# Designing a minibinder against a gammaproteobacterial acyl dehydratase

The target is an acyl dehydratase from Gammaproteobacteria: MLRYEDITVGSELPSRDHTATIVQLFMYNAAIWNPHRIHFDHAYATEEEGYDAIVLDGPLQGDWIGQIVTDWIGEDATLVSFGYANRRAAFLGETMTAGGQVEEKNDDAREVKISLYLKNAQGDVTIPGHALVRFN

The starting minibinder: SNFFDLNLGDAEAALEFLKQFQKESGMSEEDFKKLMEKLMKAFVEETGLELDINIDDFDIDDLSSKELVSFFNALRLLALSGTFEEIIDNIESQ

Modelled complex:
Amino acid sequence: MLRYEDITVGSELPSRDHTATIVQLFMYNAAIWNPHRIHFDHAYATEEEGYDAIVLDGPLQGDWIGQIVTDWIGEDATLVSFGYANRRAAFLGETMTAGGQVEEKNDDAREVKISLYLKNAQGDVTIPGHALVRFN
Amino acid sequence: SNFFDLNLGDAEAALEFLKQFQKESGMSEEDFKKLMEKLMKAFVEETGLELDINIDDFDIDDLSSKELVSFFNALRLLALSGTFEEIIDNIESQ
């Protein structure tokens, strides 16, 4: 159980690694019916669009970042807002790390502001994000 | 929302998408058949629904339009499960 009073500004949320495989990416593209060839056609992604490899879907990566918050709060808080910005492409087979850090607390509202990220293996933030959660 | 079941009018696009996956996977035909079998077993285990497709002799070119749409919608339901990543990890680790 996560309690508002036990949360410390500057603390890190539990992180999670993701390495997308061709099977996972195929299943995700099937589920959301996302037929953009950069997400499933290597030759097209590299030869026509100039990417290094098949490109991970933005919404898939957004789901990874959002899970950091929803797993952390469980039923103890409500997600008030969530957003992220795609800075750099990520590719099939890369190991990406999703995580976050507590930025601020608002005791009057019992709200916690969280900075979120998806990082590549080099430690570069490829997708910065943010969330606001409200405790009961 | 982009989520909805495919229908018979979608069969040709679903076939092309699945064939492109087979190509990009780089799997032998035997390994691809084995993967499809694992996915169908995972679908039955996760949903309790039955598919009327012969998994033992799976061949993408032998599926009727009805079977193909049913297969693709099963993949979509499996992908939307709350344990999607766990299911894929288990399938790939075998």

Every structure and outcome here comes from a computational prediction, not a laboratory measurement.

## Helices 1 and 3

Round 1. Binder E24 touches target D41, a like charge, and hydrogen-bonds to the H42 backbone; binder F72 rests on target A30 and W33. True or false: E to D at position 24 with F to L at 72 boosts affinity?

Prediction: False; affinity goes down. The variant cannot be placed reliably. Both side chains shrink and may fall short of their partners.

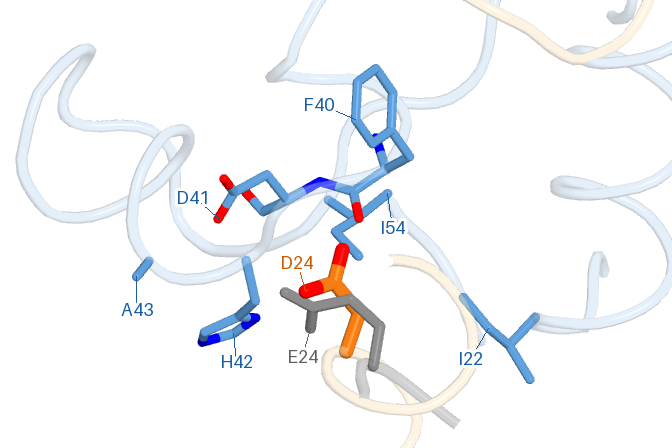
E to D at 24, overlaid on the reference pose near target D41 and H42, with the old side chain gray, the new orange and the target blue. Dashes in these pictures mark polar contacts in a single prediction; the discussion ignores those that don't recur across predictions.

Round 2. Binder M27 grazes target V23, while binder F72 and L75 cover target A30, W33 and F26. Is M to F at position 27, F to Y at 72 and L to I at 75 a downgrade?

Prediction: Yes, a large one. No dependable pose emerges to show which substitution is responsible.

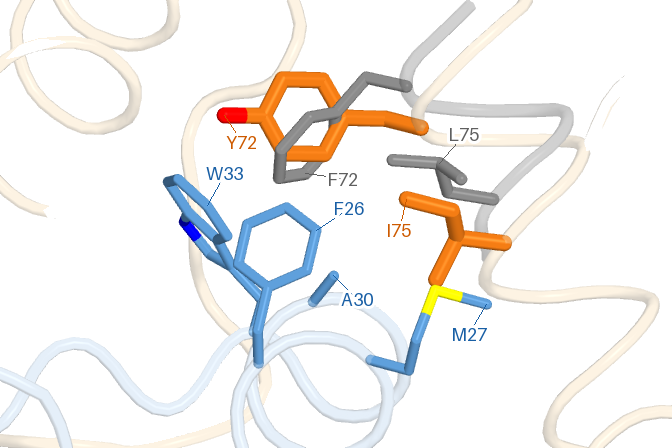
F to Y at 72 and L to I at 75, overlaid on the reference pose near target F26 and W33.

Round 3. Binder A13 meets target W33, binder F21 meets target I22, V23 and F26, and binder R76 hydrogen-bonds to the target's A30 backbone. How does A to S at position 13, F to R at 21 and R to G at 76 rank?

Prediction: Far below the reference. Its placement is uncertain. Charge on a greasy patch could hurt, as could glycine in a helix.

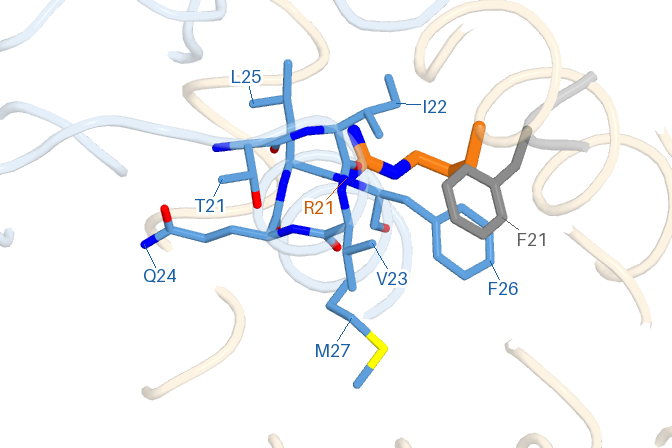
F to R at 21, overlaid on the reference pose near target I22, V23 and F26.

## Along target T21 to M27

Round 4. Binder E92 hydrogen-bonds to target T21. Does E to I at position 92 weaken or strengthen the grip?

Prediction: Neither, and the reference stays. Isoleucine only brushes target T21 and V23, so the hydrogen bond seems dispensable.

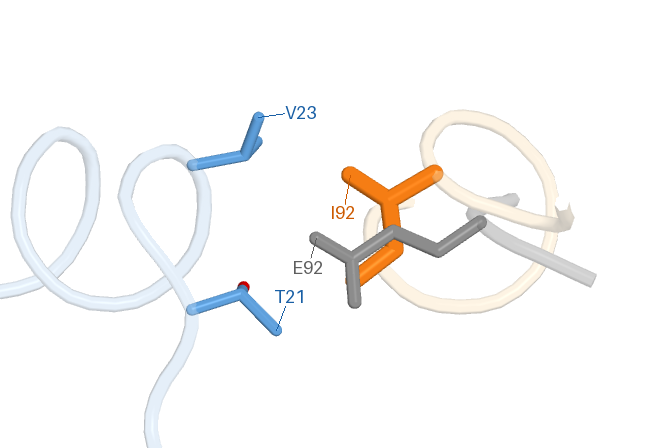
E to I at 92, beside target T21 and V23.

Round 5. Binder E24 meets target D41 and H42; binder L35 and F84 touch target V23 and M27, respectively. What is the verdict on E to L at position 24, L to N at 35 and F to A at 84?

Prediction: Strongly unfavourable. The new contacts are unclear, though removing hydrophobic bulk at 35 and 84 is a plausible cost.

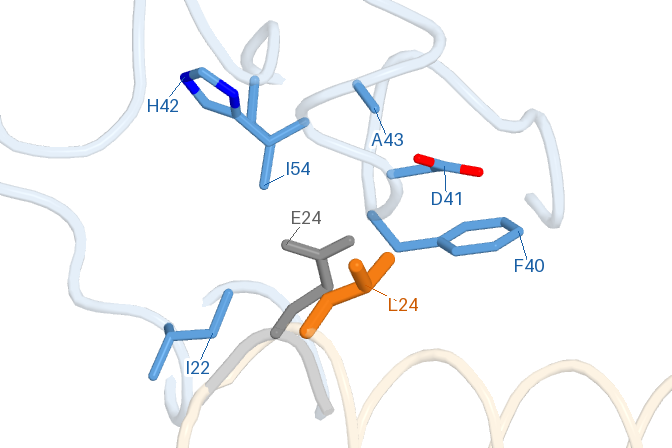
E to L at 24, beside target D41 and H42.

Round 6. Binder F21 lies against target I22, V23 and F26. True or false: V in place of F at position 21 raises affinity?

Prediction: False; affinity falls sharply. This substitution alone leaves no trustworthy pose, suggesting that valine is too small to replace the ring on this hydrophobic patch.

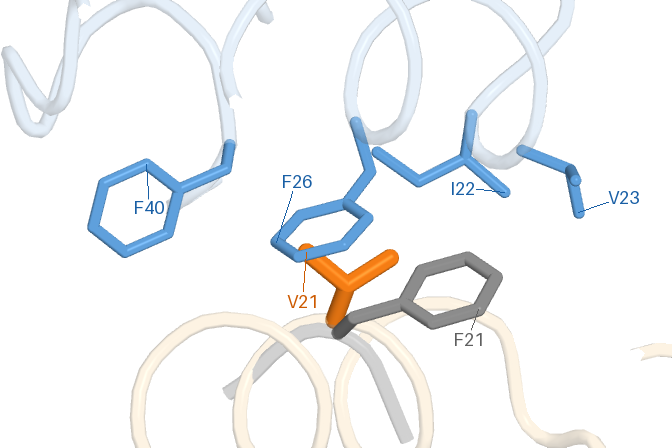
F to V at 21, beside target I22, V23 and F26.

Round 7. Binder I88 contacts target V23, Q24 and M27. Is I to H at position 88 a downgrade?

Prediction: No, a lateral move, and it is not kept. Histidine gains a hydrogen bond to target T21 but leaves M27. Binder E92 loses its own bond to T21, and binder E24 its contact with target D41, so gains and losses may cancel.

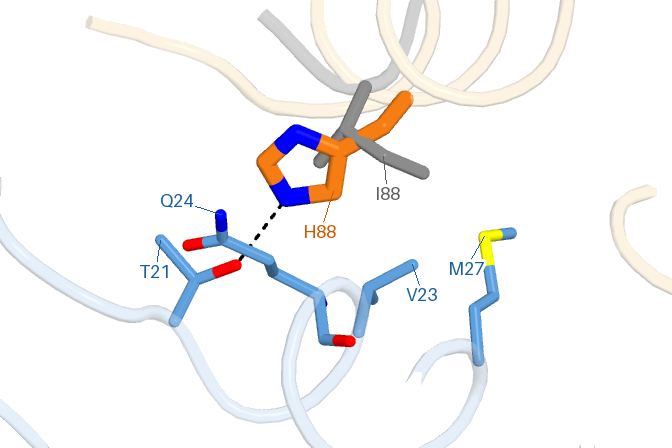
I to H at 88, beside target T21, V23, Q24 and M27.

Round 8. Binder L78, on helix 3, leans on target M27. Where does L to S at position 78 rank?

Prediction: Below the reference. The pose is unresolved, but small, polar serine probably covers methionine less well than leucine does.

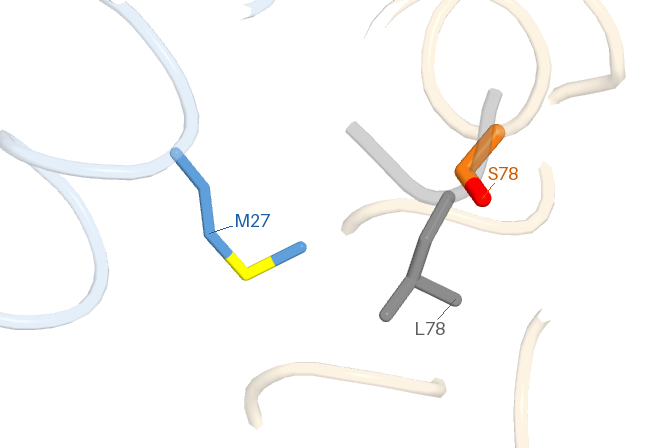
L to S at 78, beside target M27.

## Helix 1 and the target's aromatic residues

Round 9. Binder L18 and F21 share target F26, with F21 also reaching I22 and V23. Does L to V at position 18 with F to M at 21 loosen or tighten the grip?

Prediction: It loosens it. No clear pose results. Both replacements are hydrophobic, so shape probably matters too.

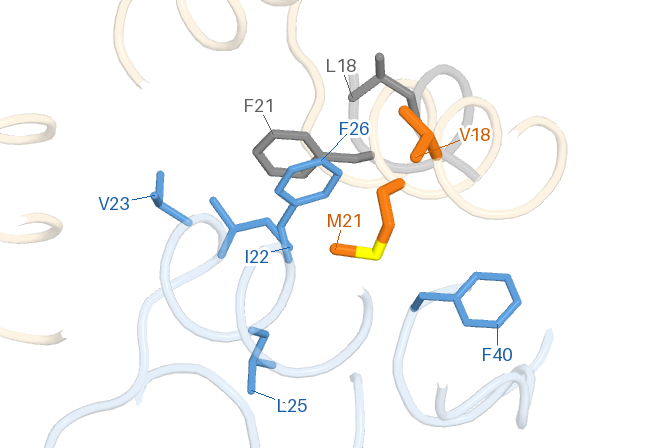
L to V at 18 and F to M at 21, beside target I22, V23 and F26.

Round 10. Binder A13 touches target W33, and binder Q20 touches target F40 and D41. What is the verdict on A to T at position 13 with Q to I at 20?

Prediction: Favourable; binding goes up, and this becomes the reference. Both positions keep their partners. Isoleucine may suit the F40 ring better, and threonine may offer W33 more surface, but their effects cannot be separated.

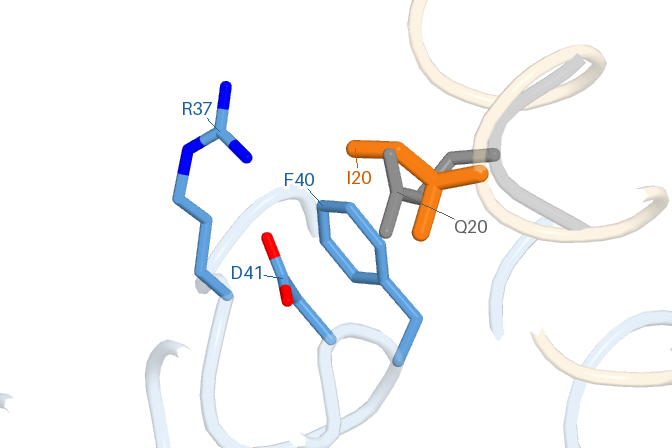
Q to I at 20, beside target R37, F40 and D41.

Round 11. Binder F21 covers target I22, V23 and F26, while binder L35 now just skims V23. True or false: F to W at position 21 with L to F at 35 improves affinity?

Prediction: False; affinity drops steeply. The binder has no settled placement, perhaps because the larger rings crowd target V23.

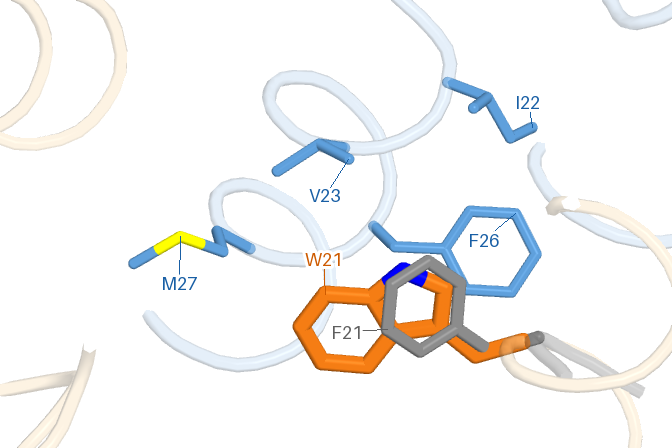
F to W at 21, beside target I22, V23 and F26.

Round 12. Binder F17 sits against target F26, N29 and F40. Is F to M at position 17 a downgrade?

Prediction: No, a large upgrade, and the new reference. Methionine gives up target F26, keeps N29 and F40, and adds W33 and P35. Binder D10 now reaches W33, and binder T13 reaches P35. A flexible chain probably fits where the rigid ring cannot, letting helix 1 settle.

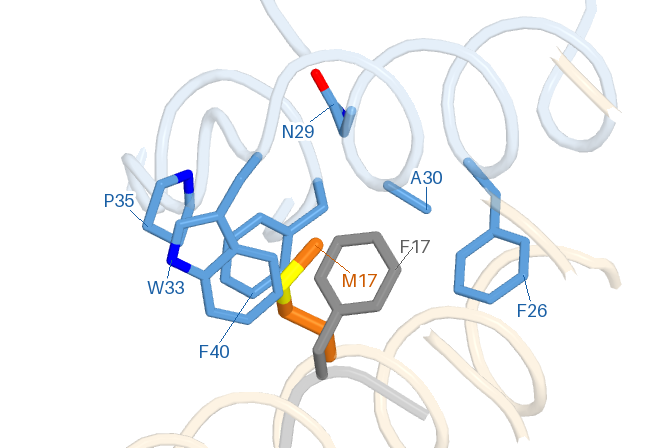
F to M at 17, among target N29, W33, P35 and F40.

Round 13. Binder T13 touches target W33 and P35, binder F21 its usual hydrophobic patch, and binder E24 target I22, H42 and I54. How does T to I at position 13, F to M at 21 and E to T at 24 rank?

Prediction: Far below the reference. Contacts cannot be assigned. Any relief from repulsion by target D41 appears outweighed, possibly by losing the ring at 21 or the hydrogen bond at 24.

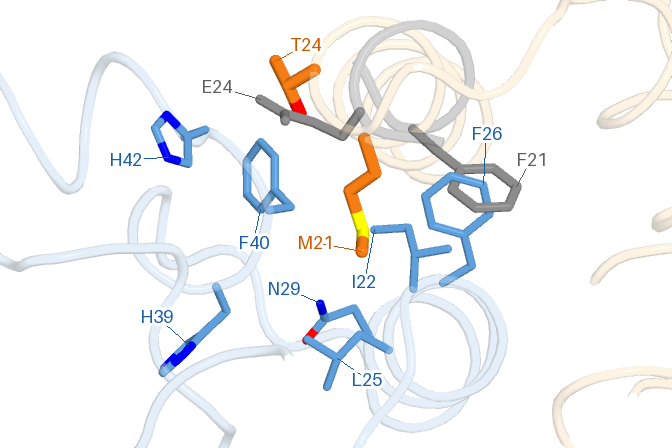
E to T at 24 and F to M at 21, beside target I22, F26 and H42.

## Around target M27 and W33

Round 14. Binder D10 touches target W33, binder L80 has no consistent partner, and binder I88 meets target Q24 and M27. Does D to Q at position 10, L to R at 80 and I to M at 88 weaken or strengthen the grip?

Prediction: It strengthens it, and all three carry forward. Q10 stays on W33, R80 still lacks a partner, and M88 adds target V23. Methionine's reach may help, though this round does not isolate it.

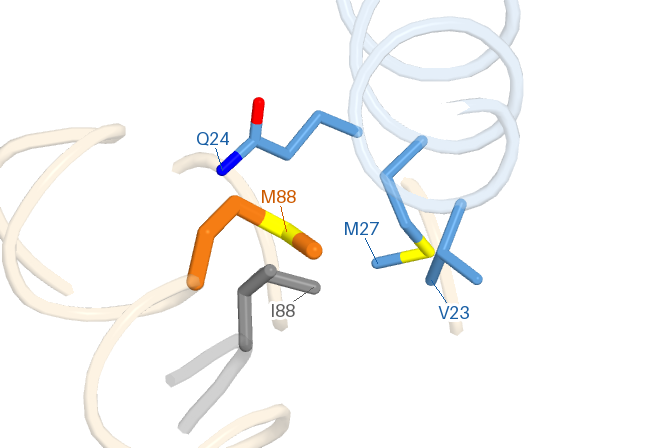
I to M at 88, beside target V23, Q24 and M27.

Round 15. Binder F21 contacts target I22, V23 and F26; binder M88 contacts target V23, Q24 and M27. What is the verdict on F to L at position 21 with M to I at 88?

Prediction: Strongly unfavourable. Both shorter side chains lose target V23 while keeping their other partners, which suggests that covering this valine matters.

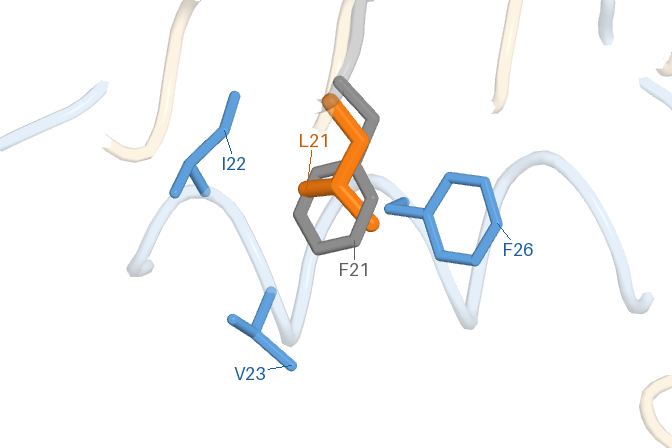
F to L at 21, beside target I22, V23 and F26.

Round 16. Binder F72 spans target F26, A30 and W33, and binder L75 bridges target F26 and M27. True or false: F to M at position 72 with L to I at 75 boosts affinity?

Prediction: False; affinity goes down. M72 loses target A30 and I75 loses target F26, probably loosening the fit of helix 3.

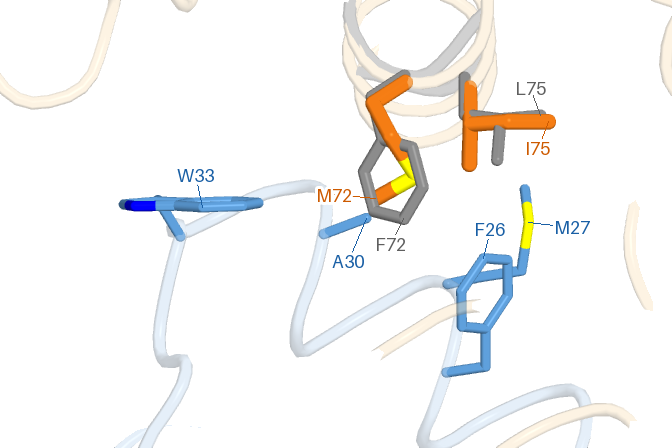
F to M at 72 and L to I at 75, beside target F26, M27, A30 and W33.

Round 17. Binder L6, in a loop, touches target W33, and binder L18 touches target F26. Is L to M at position 6 with L to N at 18 a downgrade?

Prediction: Yes, a large one. The pose is unreliable, but polar asparagine against the F26 ring is a reasonable suspect.

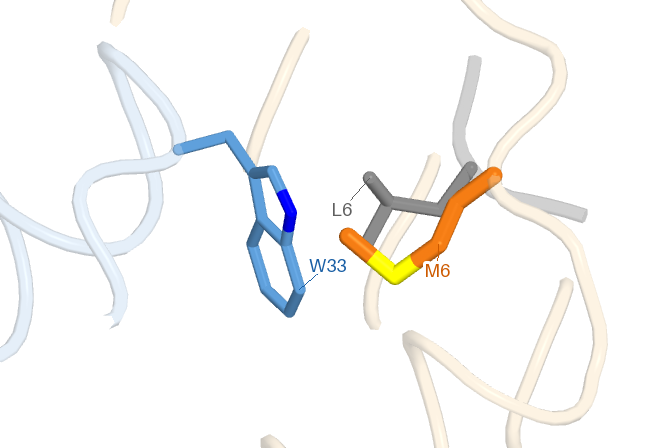
L to M at 6, overlaid on the reference pose near target W33.

Round 18. Binder A14 grazes target W33, while binder F84 nestles among target Q24, M27, Y28 and L60. Where does A to M at position 14 with F to W at 84 rank?

Prediction: Far below the reference. M14 makes fuller contact with W33, but W84 retains only target M27. Tryptophan may be too bulky for that site.

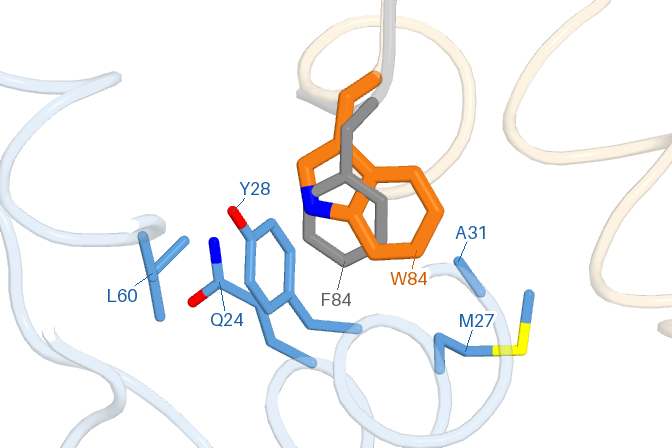
F to W at 84, beside target Q24, M27, Y28 and L60.

## The whole interface

The best design comes from round 14 and is predicted to bind far better than the start. It carries Q10, T13, M17, I20, R80 and M88: SNFFDLNLGQAETALEMLKIFQKESGMSEEDFKKLMEKLMKAFVEETGLELDINIDDFDIDDLSSKELVSFFNALRLLARSGTFEEIMDNIESQ

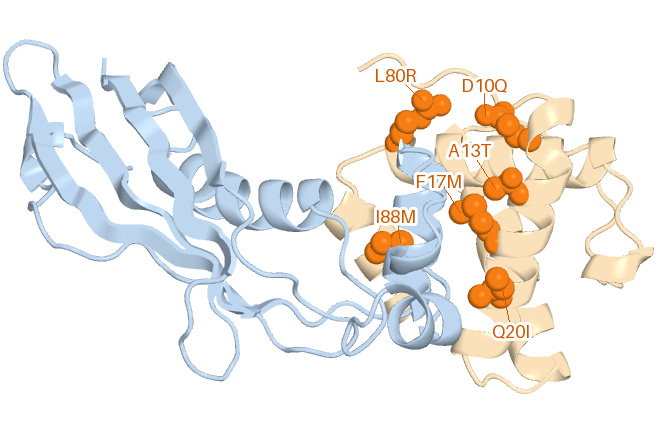
The final complex, with the target pale blue, the binder pale orange and the substituted side chains as orange spheres.

The predictions favor closely fitted hydrophobic side chains. On binder helix 1, that means phenylalanine at 21 over target I22, V23 and F26, leucine at 18, and flexible methionine at 17 against target W33, P35 and F40. Binder T13 and I20 help as a pair. Every variant replacing E24 fares worse, although none changes it alone.

On binder helices 3 and 4, they favor keeping F72, L75, L78 and F84 around target F26 and M27, along with R76 and its hydrogen bonds to the target backbone. Positions 88 and 92 are more tolerant, with methionine at 88 part of a favourable combination.

The predictions argue against replacing F21, putting small or polar residues at the central hydrophobic contacts, or enlarging the rings at 21 and 84, though much of that evidence comes from combined substitutions.